# Design review: an antibody Fv against Drosophila mRpL10

The target was mRpL10 (uL10m), a protein of the large mitochondrial ribosomal subunit in Drosophila melanogaster.

Target sequence: RGKINIQRPKAPHYERARVVAVTQPKYPELPKAKSCFKTRAERTQQQQENPYNEIIAREVRNWLDHSRLVAFFHLSSITADDIFRVRVQLHKQNLHLKSYGSKIIEQAVKNTRYEAIVPLFHSNHCIVFSPDPEKTAALLRIVRRVPQMVLLGGIVEETMLSRNQLVAYAQMPGLHAVQAQLVQTLSQAPGHLIQQLQAHQNSFVQVLDVHAKNQMNEETPKST

Starting Fv: VH: EVQLVQSGAEVKKPGESLKISCKGSGYSFTSYWIGWVRQMPGKGLEWMGIIYPGDSDTEYSPSFQGQVTISADKSITTAYLQWSSLKASDTAMYYCARGYDIFTGYFDYWGQGTLVTVSS VL: DIVMTQTPLSSPVTLGQPASISCRSSQSLVWSDGNTYLSWLQQRPGQPPRLLIYEVSNRFSGVPDRFSGSGAGTDFTLKISRVEAEDVGVYYCMQATQYPYTFGGGTKVEIK

Co-folded model of the target and the binder:
């Protein structure tokens, strides 16, 4: 209820009259369901909506270009109250939680070195951006208490890191940008890396979704 | 090498305060969790809580919430366990242990223990 | 709270023979990241606990290869393939999947 007001503010590029289903973390509504079959009027609306995918893709490119830390998560079912609390906690640490459609992300990273991340977005997901790579430890501590967010890996100082490499980076004392490359080099022995980047393990995702749904179904009694 | 060195044994009376210490060395103290574990005489292990010394983020077991205080001084790489008013039931061995990664998935290194005896 | 139940409570074993310790949790120890945060600790008489096995089956540095861990979900086993005199002590399983972290009640291994 109070959280609905927080969701109304959109990126500065979008006005209220141009509603795009980019921000649907808390609503049960499915923005895609509205566009199966069209009359003439609906086709006109659909055409009007299509140009905004490039605008959103530019936003994603801007975040990627200006963030020294990018972390990728699989996102299980989570209440709007819980994700809002997580977003607030992250924002206090200059960590910015975002969700984008997989097609928009594919468009945003096309012809870049980051095209390898596209498979991570075939399932429900979110991304955390930050200009401050020293905040990696704070990010991991905050999400440790959020079972619905499963770390897949990240990018630190333009170096792609697996989950385990990102955790190792967060624990390294005092050193800056060179550390991400060092961790990647030292950890290139037997690789969970490809498996982590492909994070789309059907059974793994299904297990997480079941656990999250069970928690969501029982959230009513925990009010005290 | 990673070491956790705890303060020496304590003999106290009920109602007295006590602060025991755990000094970490051989690693980046602010980058790992420190946990406290109680072992009552002849009994098993009980998790009391953990602290992340980098920002003092602290989590207590519900059984110990409000009964002890866990703190850290990162300038001297030392974690503390503190009682404001000891009870005879606080007689136990107390261990500190380091959490391996930022998630505290397991405790890899343990202190030698501090025996606390509280008797009338 | 996740309850950890160990069996047996005591395991008298002849030197050189195997020992097997079971640990059962009241709910799955698989965290949302797919990892299982189950560890085994050894406490020799008069000594602090020491880590033997982490994440179900991984031996910690310096732990002899006669110690092995196995299991999944809620059922876990620590095996000692050939018990030695130095293996006398109490063994604990521990879960760190969710707060509060909890231990099994312990299994005493002794030489008969």
């Amino acid at each position: 209820r109070g959280k609905i007001n927080i969701q109304r503010p959109k990126a500065p590029h979008y006005e209220r009259a141009r509603v795009v289903a980019v921000t649907q973390p808390k609503y049960p509504e499915l923005p895609k369901a509205k566009s199966c079959f069209k009359t003439r009027a609906e086709r006109t609306q659909q055409q009007q909506e299509n140009p905004y995918n490039e605008i959103i893709a530019r936003e994603v490119r801007n975040w990627l270009d200006h963030s020294r830390l990018v972390a990728f998560f699989h996102l299980s079912s989570i209440t709007a109250d819980d994700i809002f609390r997580v977003r607030v906690q992250l924002h206090k640490q200059n960590l910015h939680l975002k969700s984008y459609g997989s097609k928009i992300i594919e468009q945003a990273v096309k012809n870049t070195r980051y095209e390898a991340i596209v498979p991570l977005f075939h399932s429900n997901h979110c991304i955390v951006f930050s200009p401050d790579p020293e905040k990696t430890a704070a990010l991991l501590r905050i999400v440790r208490r959020v079972p619905q967010m499963v770390l897949l890996g990240g990018i630190v100082e333009e170096t792609m890191l697996s989950r385990n490499q990102l955790v190792a980076y967060a624990q390294m004392p005092g050193l800056h940008a060179v550390q991400a490359q060092l961790v990647q080099t030292l950890s290139q022995a037997p690789g969970h890396l490809i498996q982590q980047l492909q994070a789309h393990q059907n059974s793994f995702v299904q297990v997480l979704d079941v656990h999250a749904k069970n928690q969501m179904n029982e959230e009513t009694p925990k009010s005290t | 090498e990673v070491q956790l060195v705890q303060s020496g044994a304590e003999v106290k009376k009920p109602g007295e305060s006590l602060k025991i210490s755990c000094k970490g060395s051989g690693y980046s103290f602010t980058s790992y969790w420190i946990g406290w574990v109680r072992q009552m005489p002849g009994k098993g292990l009980e998790w009391m809580g953990i602290i992340y010394p980098g920002d003092s983020d602290t989590e207590y077991s519900p059984s110990f919430q409000g009964q002890v205080t866990i703190s850290a001084d990162k300038s001297i790489t030392t974690a503390y366990l503190q009682w404001s008013s000891l009870k005879a039931s606080d007689t136990a061995m107390y261990y500190c242990a380091r959490g391996y990664d930022i998630f505290t998935g397991y405790f890899d290194y343990w202190g030698q223990g501090t025996l606390v005896t509280v008797s009338s | 709270d996740i309850v950890m139940t160990q069996t047996p409570l005591s395991s008298p074993v002849t030197l050189g023979q195997p020992a097997s310790i079971s640990c059962r949790s009241s709910q799955s120890l698989v965290w949302s990241d797919g990892n299982t945060y189950l560890s085994w600790l050894q406490q020799r008489p008069g000594q602090p606990p020491r880590l033997l096995i982490y994440e179900v089956s991984n031996r910690f540095s310096g732990v002899p290869d006669r110690f092995s861990g196995s299991g999944a979900g809620t059922d876990f086993t620590l095996k000692i393939s050939r018990v030695e005199a130095e293996d006398v002590g109490v063994y604990y399983c521990m879960q760190a999947t969710q707060y509060p972290y909890t231990f099994g009640g312990g299994t005493k291994v002794e030489i008969k």

The site was mostly helical and rich in arginine. Target Arg141, Arg144, Arg145 and Arg163 lay among nonpolar residues such as Leu140, Val143, Pro147 and Val167, along with the polar Glu134 and Gln171.

All structures and binding changes described here were computed from modelled interfaces, and none was measured. Binder residues are marked VH or VL, and all others belong to the target. Numbering is sequential along each chain.

## 1. VH F103W

VH F103W, in CDR-H3, produced a large predicted gain. The starting Fv could not be placed reliably on the target, whereas VH Trp103 now lay against Leu140, Val143, Arg144 and Val167, with a hydrogen bond from its backbone to Arg144. The larger indole probably covered this nonpolar patch more fully than a phenyl ring could. This candidate became the parent sequence.

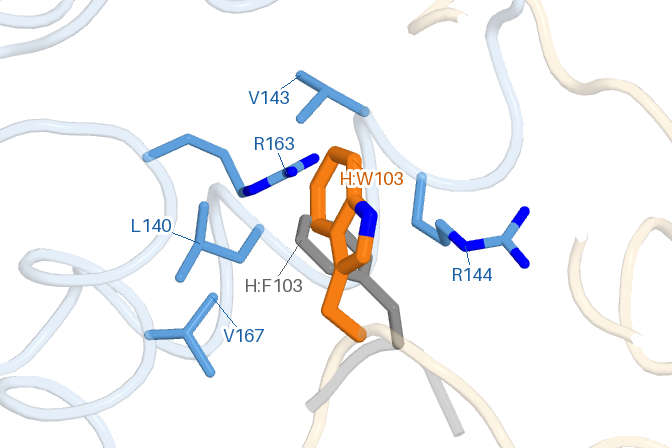
VH F103W, with the old side chain in gray, the new one in orange, and target Leu140, Val143, Arg144, Arg163 and Val167 in blue. Throughout, dashed lines are the polar contacts of just the one model drawn; a bond that most other predictions lack is treated as absent in the text.

## 2. VH T104G and VL W31Y/Y99F

With VH T104G and VL W31Y/Y99F, predicted binding was much weaker, and the parent sequence was kept. In CDR-L1, VL Trp31 had spanned Arg144 through Pro147; tyrosine touched Pro147 and hydrogen-bonded to the Arg144 backbone. In CDR-L3, VL Phe99 stayed against Arg145 but, lacking a hydroxyl, lost the hydrogen bond to it.

VH Thr104 had only grazed Arg144, and glycine made no lasting contact. Elsewhere, VH Asp101 left Val167, VH Trp103 left Val143 and VL Tyr37 left Arg144. Glycine may have loosened CDR-H3, although its effect was not isolated.

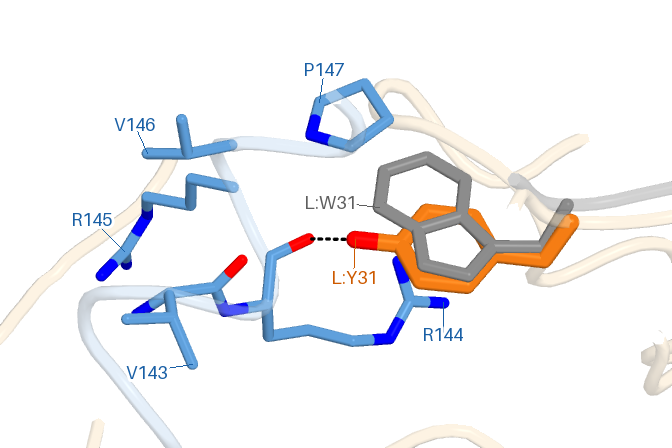
VL W31Y beside target Val143 through Pro147.

## 3. VL W31F/Y99F

VL W31F/Y99F came out level with the parent sequence in the prediction and was not adopted. The smaller ring of VL Phe31 retained Arg144 and Pro147 but gave up Arg145 and Val146, and VL Phe99 again lacked the bond to Arg145. New contacts may have compensated: VH Tyr52 with Ala137, VH Asp57 with Arg141, and VL Asp33 with Arg163.

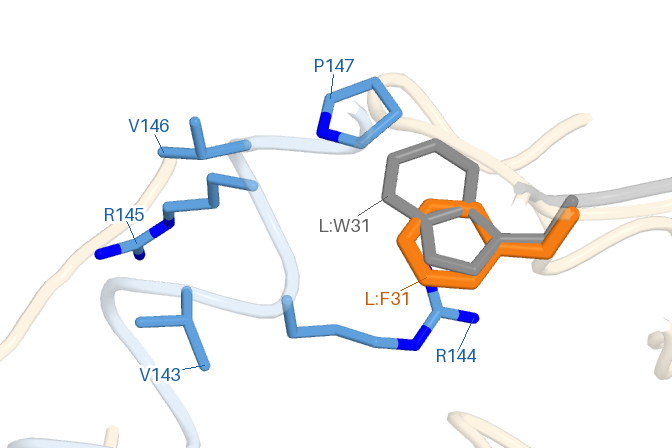
VL W31F beside target Val143 through Pro147.

## 4. VH D55E and VL W31Y/Y99F

Combining VH D55E with VL W31Y/Y99F left predicted binding essentially unchanged, so the parent sequence stood. In CDR-H2, VH Asp55 had formed a salt bridge with Arg141, while the longer glutamate merely rested against it. VL Tyr31 bonded to the Arg144 backbone and touched Arg144 and Pro147, and VL Phe99 lost the Arg145 bond. VH Ile102 left Gln171, but VL Asp33 gained packing and a hydrogen bond with Arg163, perhaps balancing the losses.

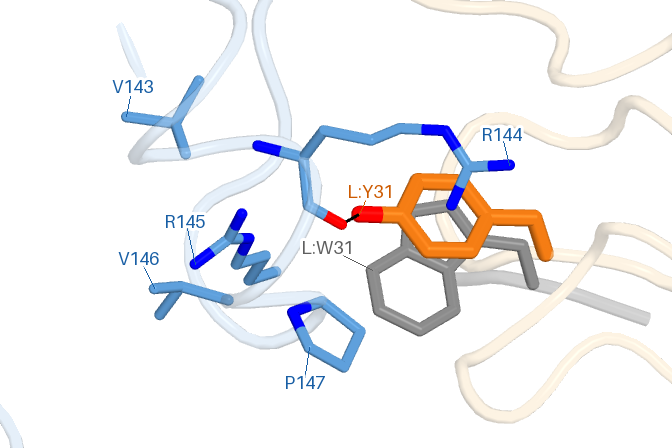
VL W31Y with target Arg144, Pro147 and their neighbours.

## 5. VL W31Y/E55D/Y99F

VL W31Y/E55D/Y99F was neutral in the prediction and was set aside. Neither acid at VL position 55, in CDR-L2, engaged the target steadily, and the two aromatic substitutions behaved as in candidate 4. That pair had now been tolerated twice, which pointed to VH T104G as the likely liability in candidate 2.

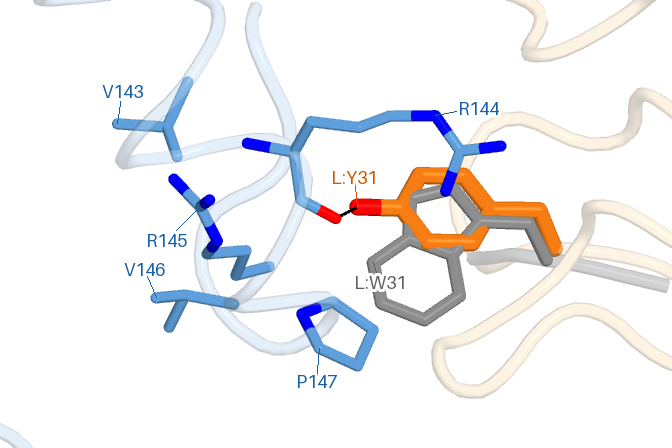
VL W31Y and the target stretch from Val143 to Pro147.

## 6. VH Y52W and VL W31Y/Y99F

VH Y52W with VL W31Y/Y99F came out slightly ahead in the prediction. VH Trp52, in CDR-H2, lay against Arg141 as the tyrosine had, and VH Ile102 now reached that arginine too. The VL pair again gained the Arg144 backbone bond at the cost of some packing and the Arg145 bond. A broader ring may have suited the flat guanidinium of Arg141, but the gain belonged to the combination. All three substitutions entered the parent sequence.

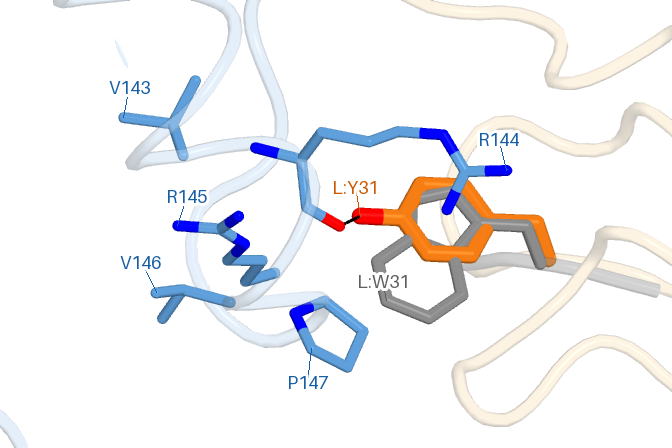
VL W31Y near target Arg144, Arg145, Val146 and Pro147.

## 7. VH W52Y/G54S

VH W52Y/G54S made no appreciable difference to predicted binding and was not kept. The restored VH Tyr52 touched Ala137 as well as Arg141, while nearby VH position 54 had no stable contact as glycine or serine. VH Tyr32 reached Gln171 and VL Asn35 reached Gly2, without evident benefit.

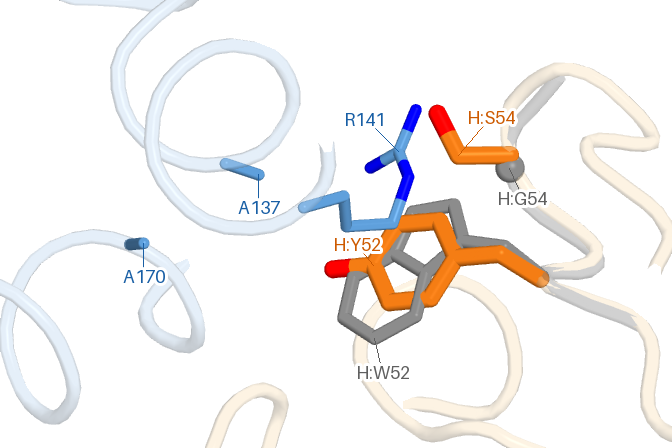
VH W52Y/G54S with target Ala137, Arg141 and Ala170, the old binder overlaid on the new pose.

## 8. VH W52Y/D101E

VH W52Y/D101E brought a large predicted loss and was dropped. VH Tyr52 still met Arg141. In CDR-H3, however, VH Asp101 had rested on Gln171, and glutamate only brushed Val167 and Gln171. The Fv shifted, breaking the VH Ser31 backbone bond to Gln171 and separating VH Ile102 from Leu140 and VL Tyr37 from Arg144. Since candidate 7 had tolerated VH W52Y, the likelier cause was glutamate's extra methylene, which the loop may have been unable to accommodate.

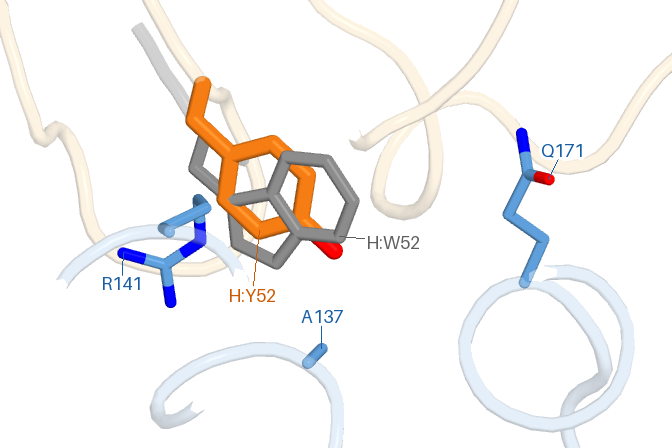
VH W52Y with target Ala137, Arg141 and Gln171.

## 9. VH W52Y and VL F60D

Pairing VH W52Y with VL F60D gave a near tie in the prediction, leaving the parent sequence in place. VH Tyr52 kept the Arg141 contact, and VL position 60, in CDR-L2, held no target residue before or after. VH Ile102 lost Arg141 and Gln171, while VL Val30 and VL Ser32 picked up Glu218 and His211, respectively, outside the main site.

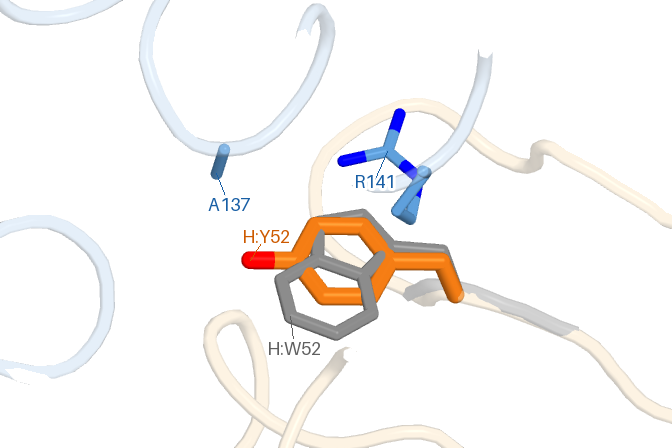
VH W52Y with target Ala137 and Arg141, the old binder overlaid on the new pose.

## 10. VH S28T/W52Y

After VH S28T/W52Y, predicted binding was about the same, and neither substitution was retained. In CDR-H1, VH Thr28 skimmed Pro173 and Gln181, where serine had made no consistent contact. VH Tyr52 remained on Arg141 and VH Tyr32 gained Gln171, but VH Ile102 again lost Arg141 and Gln171.

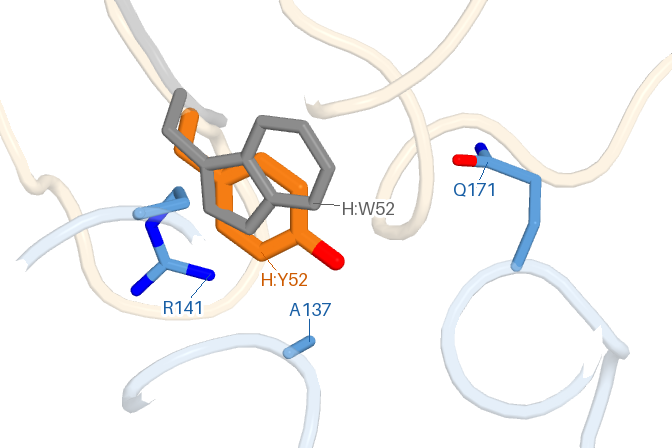
VH W52Y beside target Ala137, Arg141 and Gln171.

## 11. VH Y32S/W52Y

VH Y32S/W52Y finished roughly even in the prediction and was not carried forward. In CDR-H1, VH Ser32 replaced tyrosine's glancing contact with Gln171 by a hydrogen bond, and VH Tyr52 stayed on Arg141. The Fv moved, bringing VH Glu1 to His192 while VH Ile102 left Arg141 and Gln171. The new bonds and lost packing may have cancelled out.

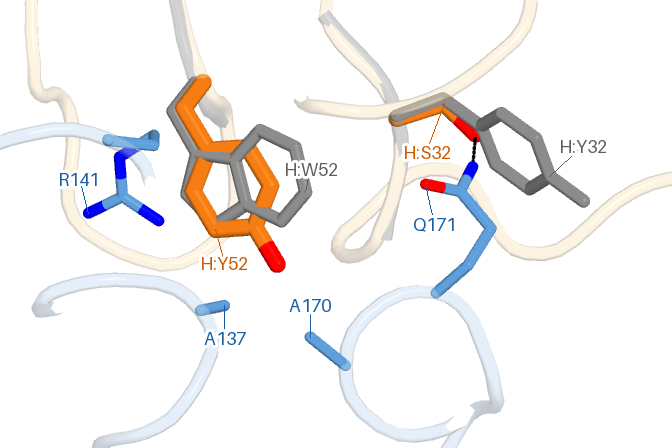
VH Y32S/W52Y with target Ala137, Arg141, Ala170 and Gln171, the old binder overlaid on the new pose.

## 12. VH S31R/Y100T/Y109P and VL F60D

With VH S31R/Y100T/Y109P and VL F60D, predicted binding was slightly stronger. In CDR-H1, VH Ser31 had offered only a backbone hydrogen bond to Gln171. Arginine kept it, formed a salt bridge with Glu134, bonded to the Ala170 backbone and lay along Gln171 and Met172.

In CDR-H3, VH Thr100 gave up tyrosine's faint contact with Gln171, while VH position 109 and VL position 60 stayed uninvolved. The pose changed, with VH Glu59 settling against Arg145 as VH Asp57 lost its salt bridge there. The reach and charge of VH Arg31 offered the most plausible explanation, though it was never tested alone. All four substitutions joined the parent sequence.

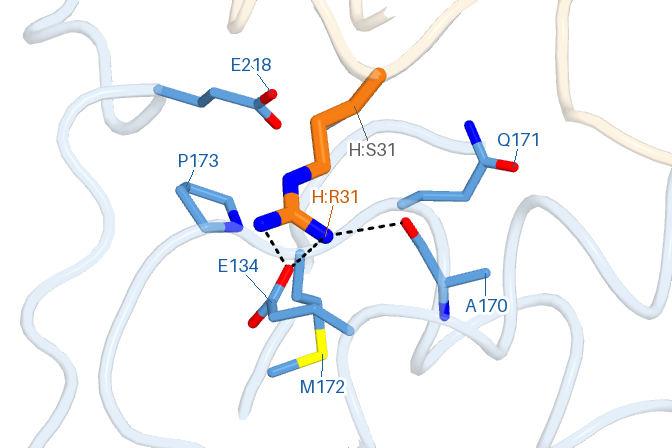
VH S31R with target Glu134, Ala170, Gln171, Met172 and Pro173, the old binder overlaid on the new pose.

## 13. VH T100H

VH T100H yielded neither a clear predicted gain nor a loss, and threonine stayed. Neither side chain had a persistent target contact. VL Tyr37 gained a hydrogen bond to Arg163 and VL Glu55 a salt bridge with Lys222, so the contacts alone did not explain the flat result.

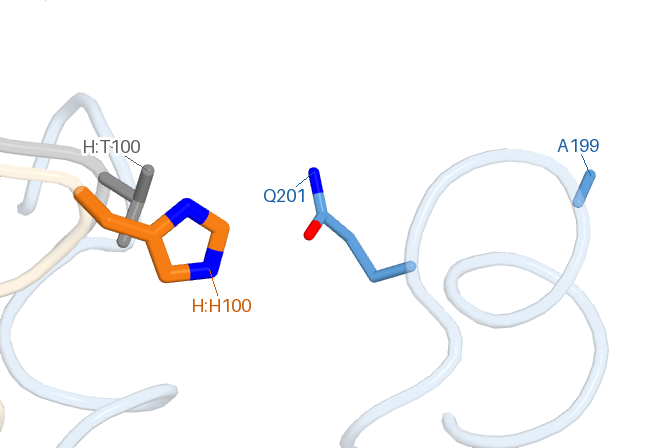
VH T100H with target Ala199 and Gln201.

## 14. VH T104M

VH T104M ran about level with the parent sequence in the prediction and was not adopted. Methionine, like threonine, only grazed Arg144. VH Arg31 gained Pro173 and VH Asp57 recovered its Arg145 salt bridge, while VL Phe99 left Arg145. Together with candidate 2, this suggested that VH position 104 mattered more for loop shape than for direct contact.

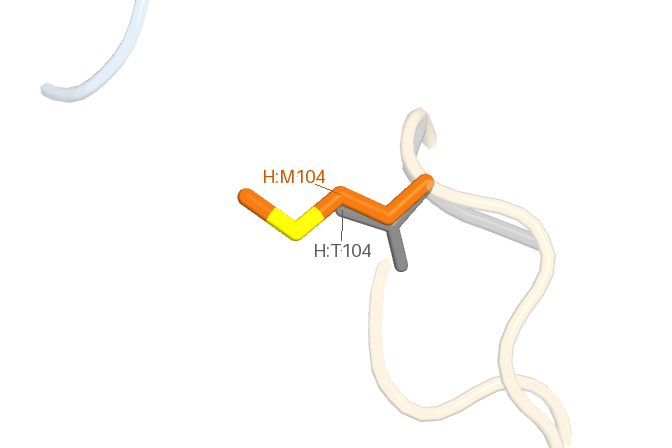
VH T104M, with no target residue near enough to be drawn.

## The resulting design and the target's preferences

Candidate 12 was the best overall, far ahead of the starting Fv in the prediction and with a confidently modelled interface. It carried VH S31R/Y52W/Y100T/F103W/Y109P and VL W31Y/F60D/Y99F.

Final Fv: VH: EVQLVQSGAEVKKPGESLKISCKGSGYSFTRYWIGWVRQMPGKGLEWMGIIWPGDSDTEYSPSFQGQVTISADKSITTAYLQWSSLKASDTAMYYCARGTDIWTGYFDPWGQGTLVTVSS VL: DIVMTQTPLSSPVTLGQPASISCRSSQSLVYSDGNTYLSWLQQRPGQPPRLLIYEVSNRDSGVPDRFSGSGAGTDFTLKISRVEAEDVGVYYCMQATQFPYTFGGGTKVEIK

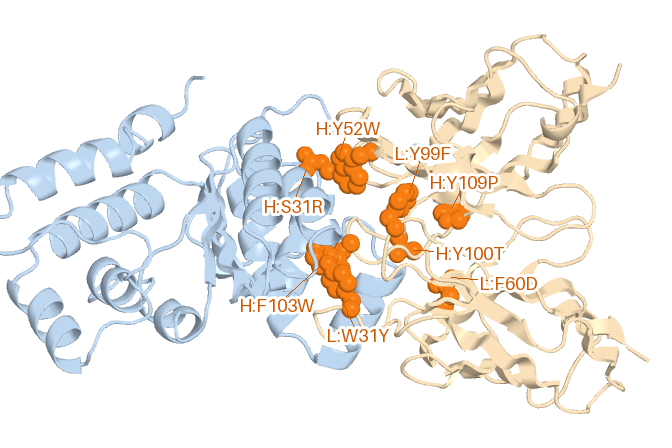
The final complex, with the target in pale blue, the binder in pale orange and side chains that differ from the start as orange spheres.

Above all, the predictions favored a hydrophobic CDR-H3 tip on the patch formed by Leu140, Val143 and Val167. Tryptophan at VH position 103, beside VH Ile102, was the only substitution to give a large predicted gain on its own.

Around that patch, they favored aromatic rings and acids against the arginines. Arg141 met VH Trp33, Trp52, Asp55 and Asp57; Arg145 met VH Glu59 and VL Phe99; and Arg163 paired with VL Asp33. Arg144 was held by VL Tyr31 and VL Tyr37 and by the backbone of VL Ala96 and VL Thr97. More than one aromatic residue was tolerated at VH position 52 and VL positions 31 and 99. Near Glu134 and Gln171, a long, positive side chain at VH position 31 appeared modestly useful.

The substitutions to avoid were glycine at VH position 104 and glutamate at VH position 101. Neither was tested alone, but each accompanied a large predicted loss, probably by disturbing the loop that presented VH Ile102 and VH Trp103.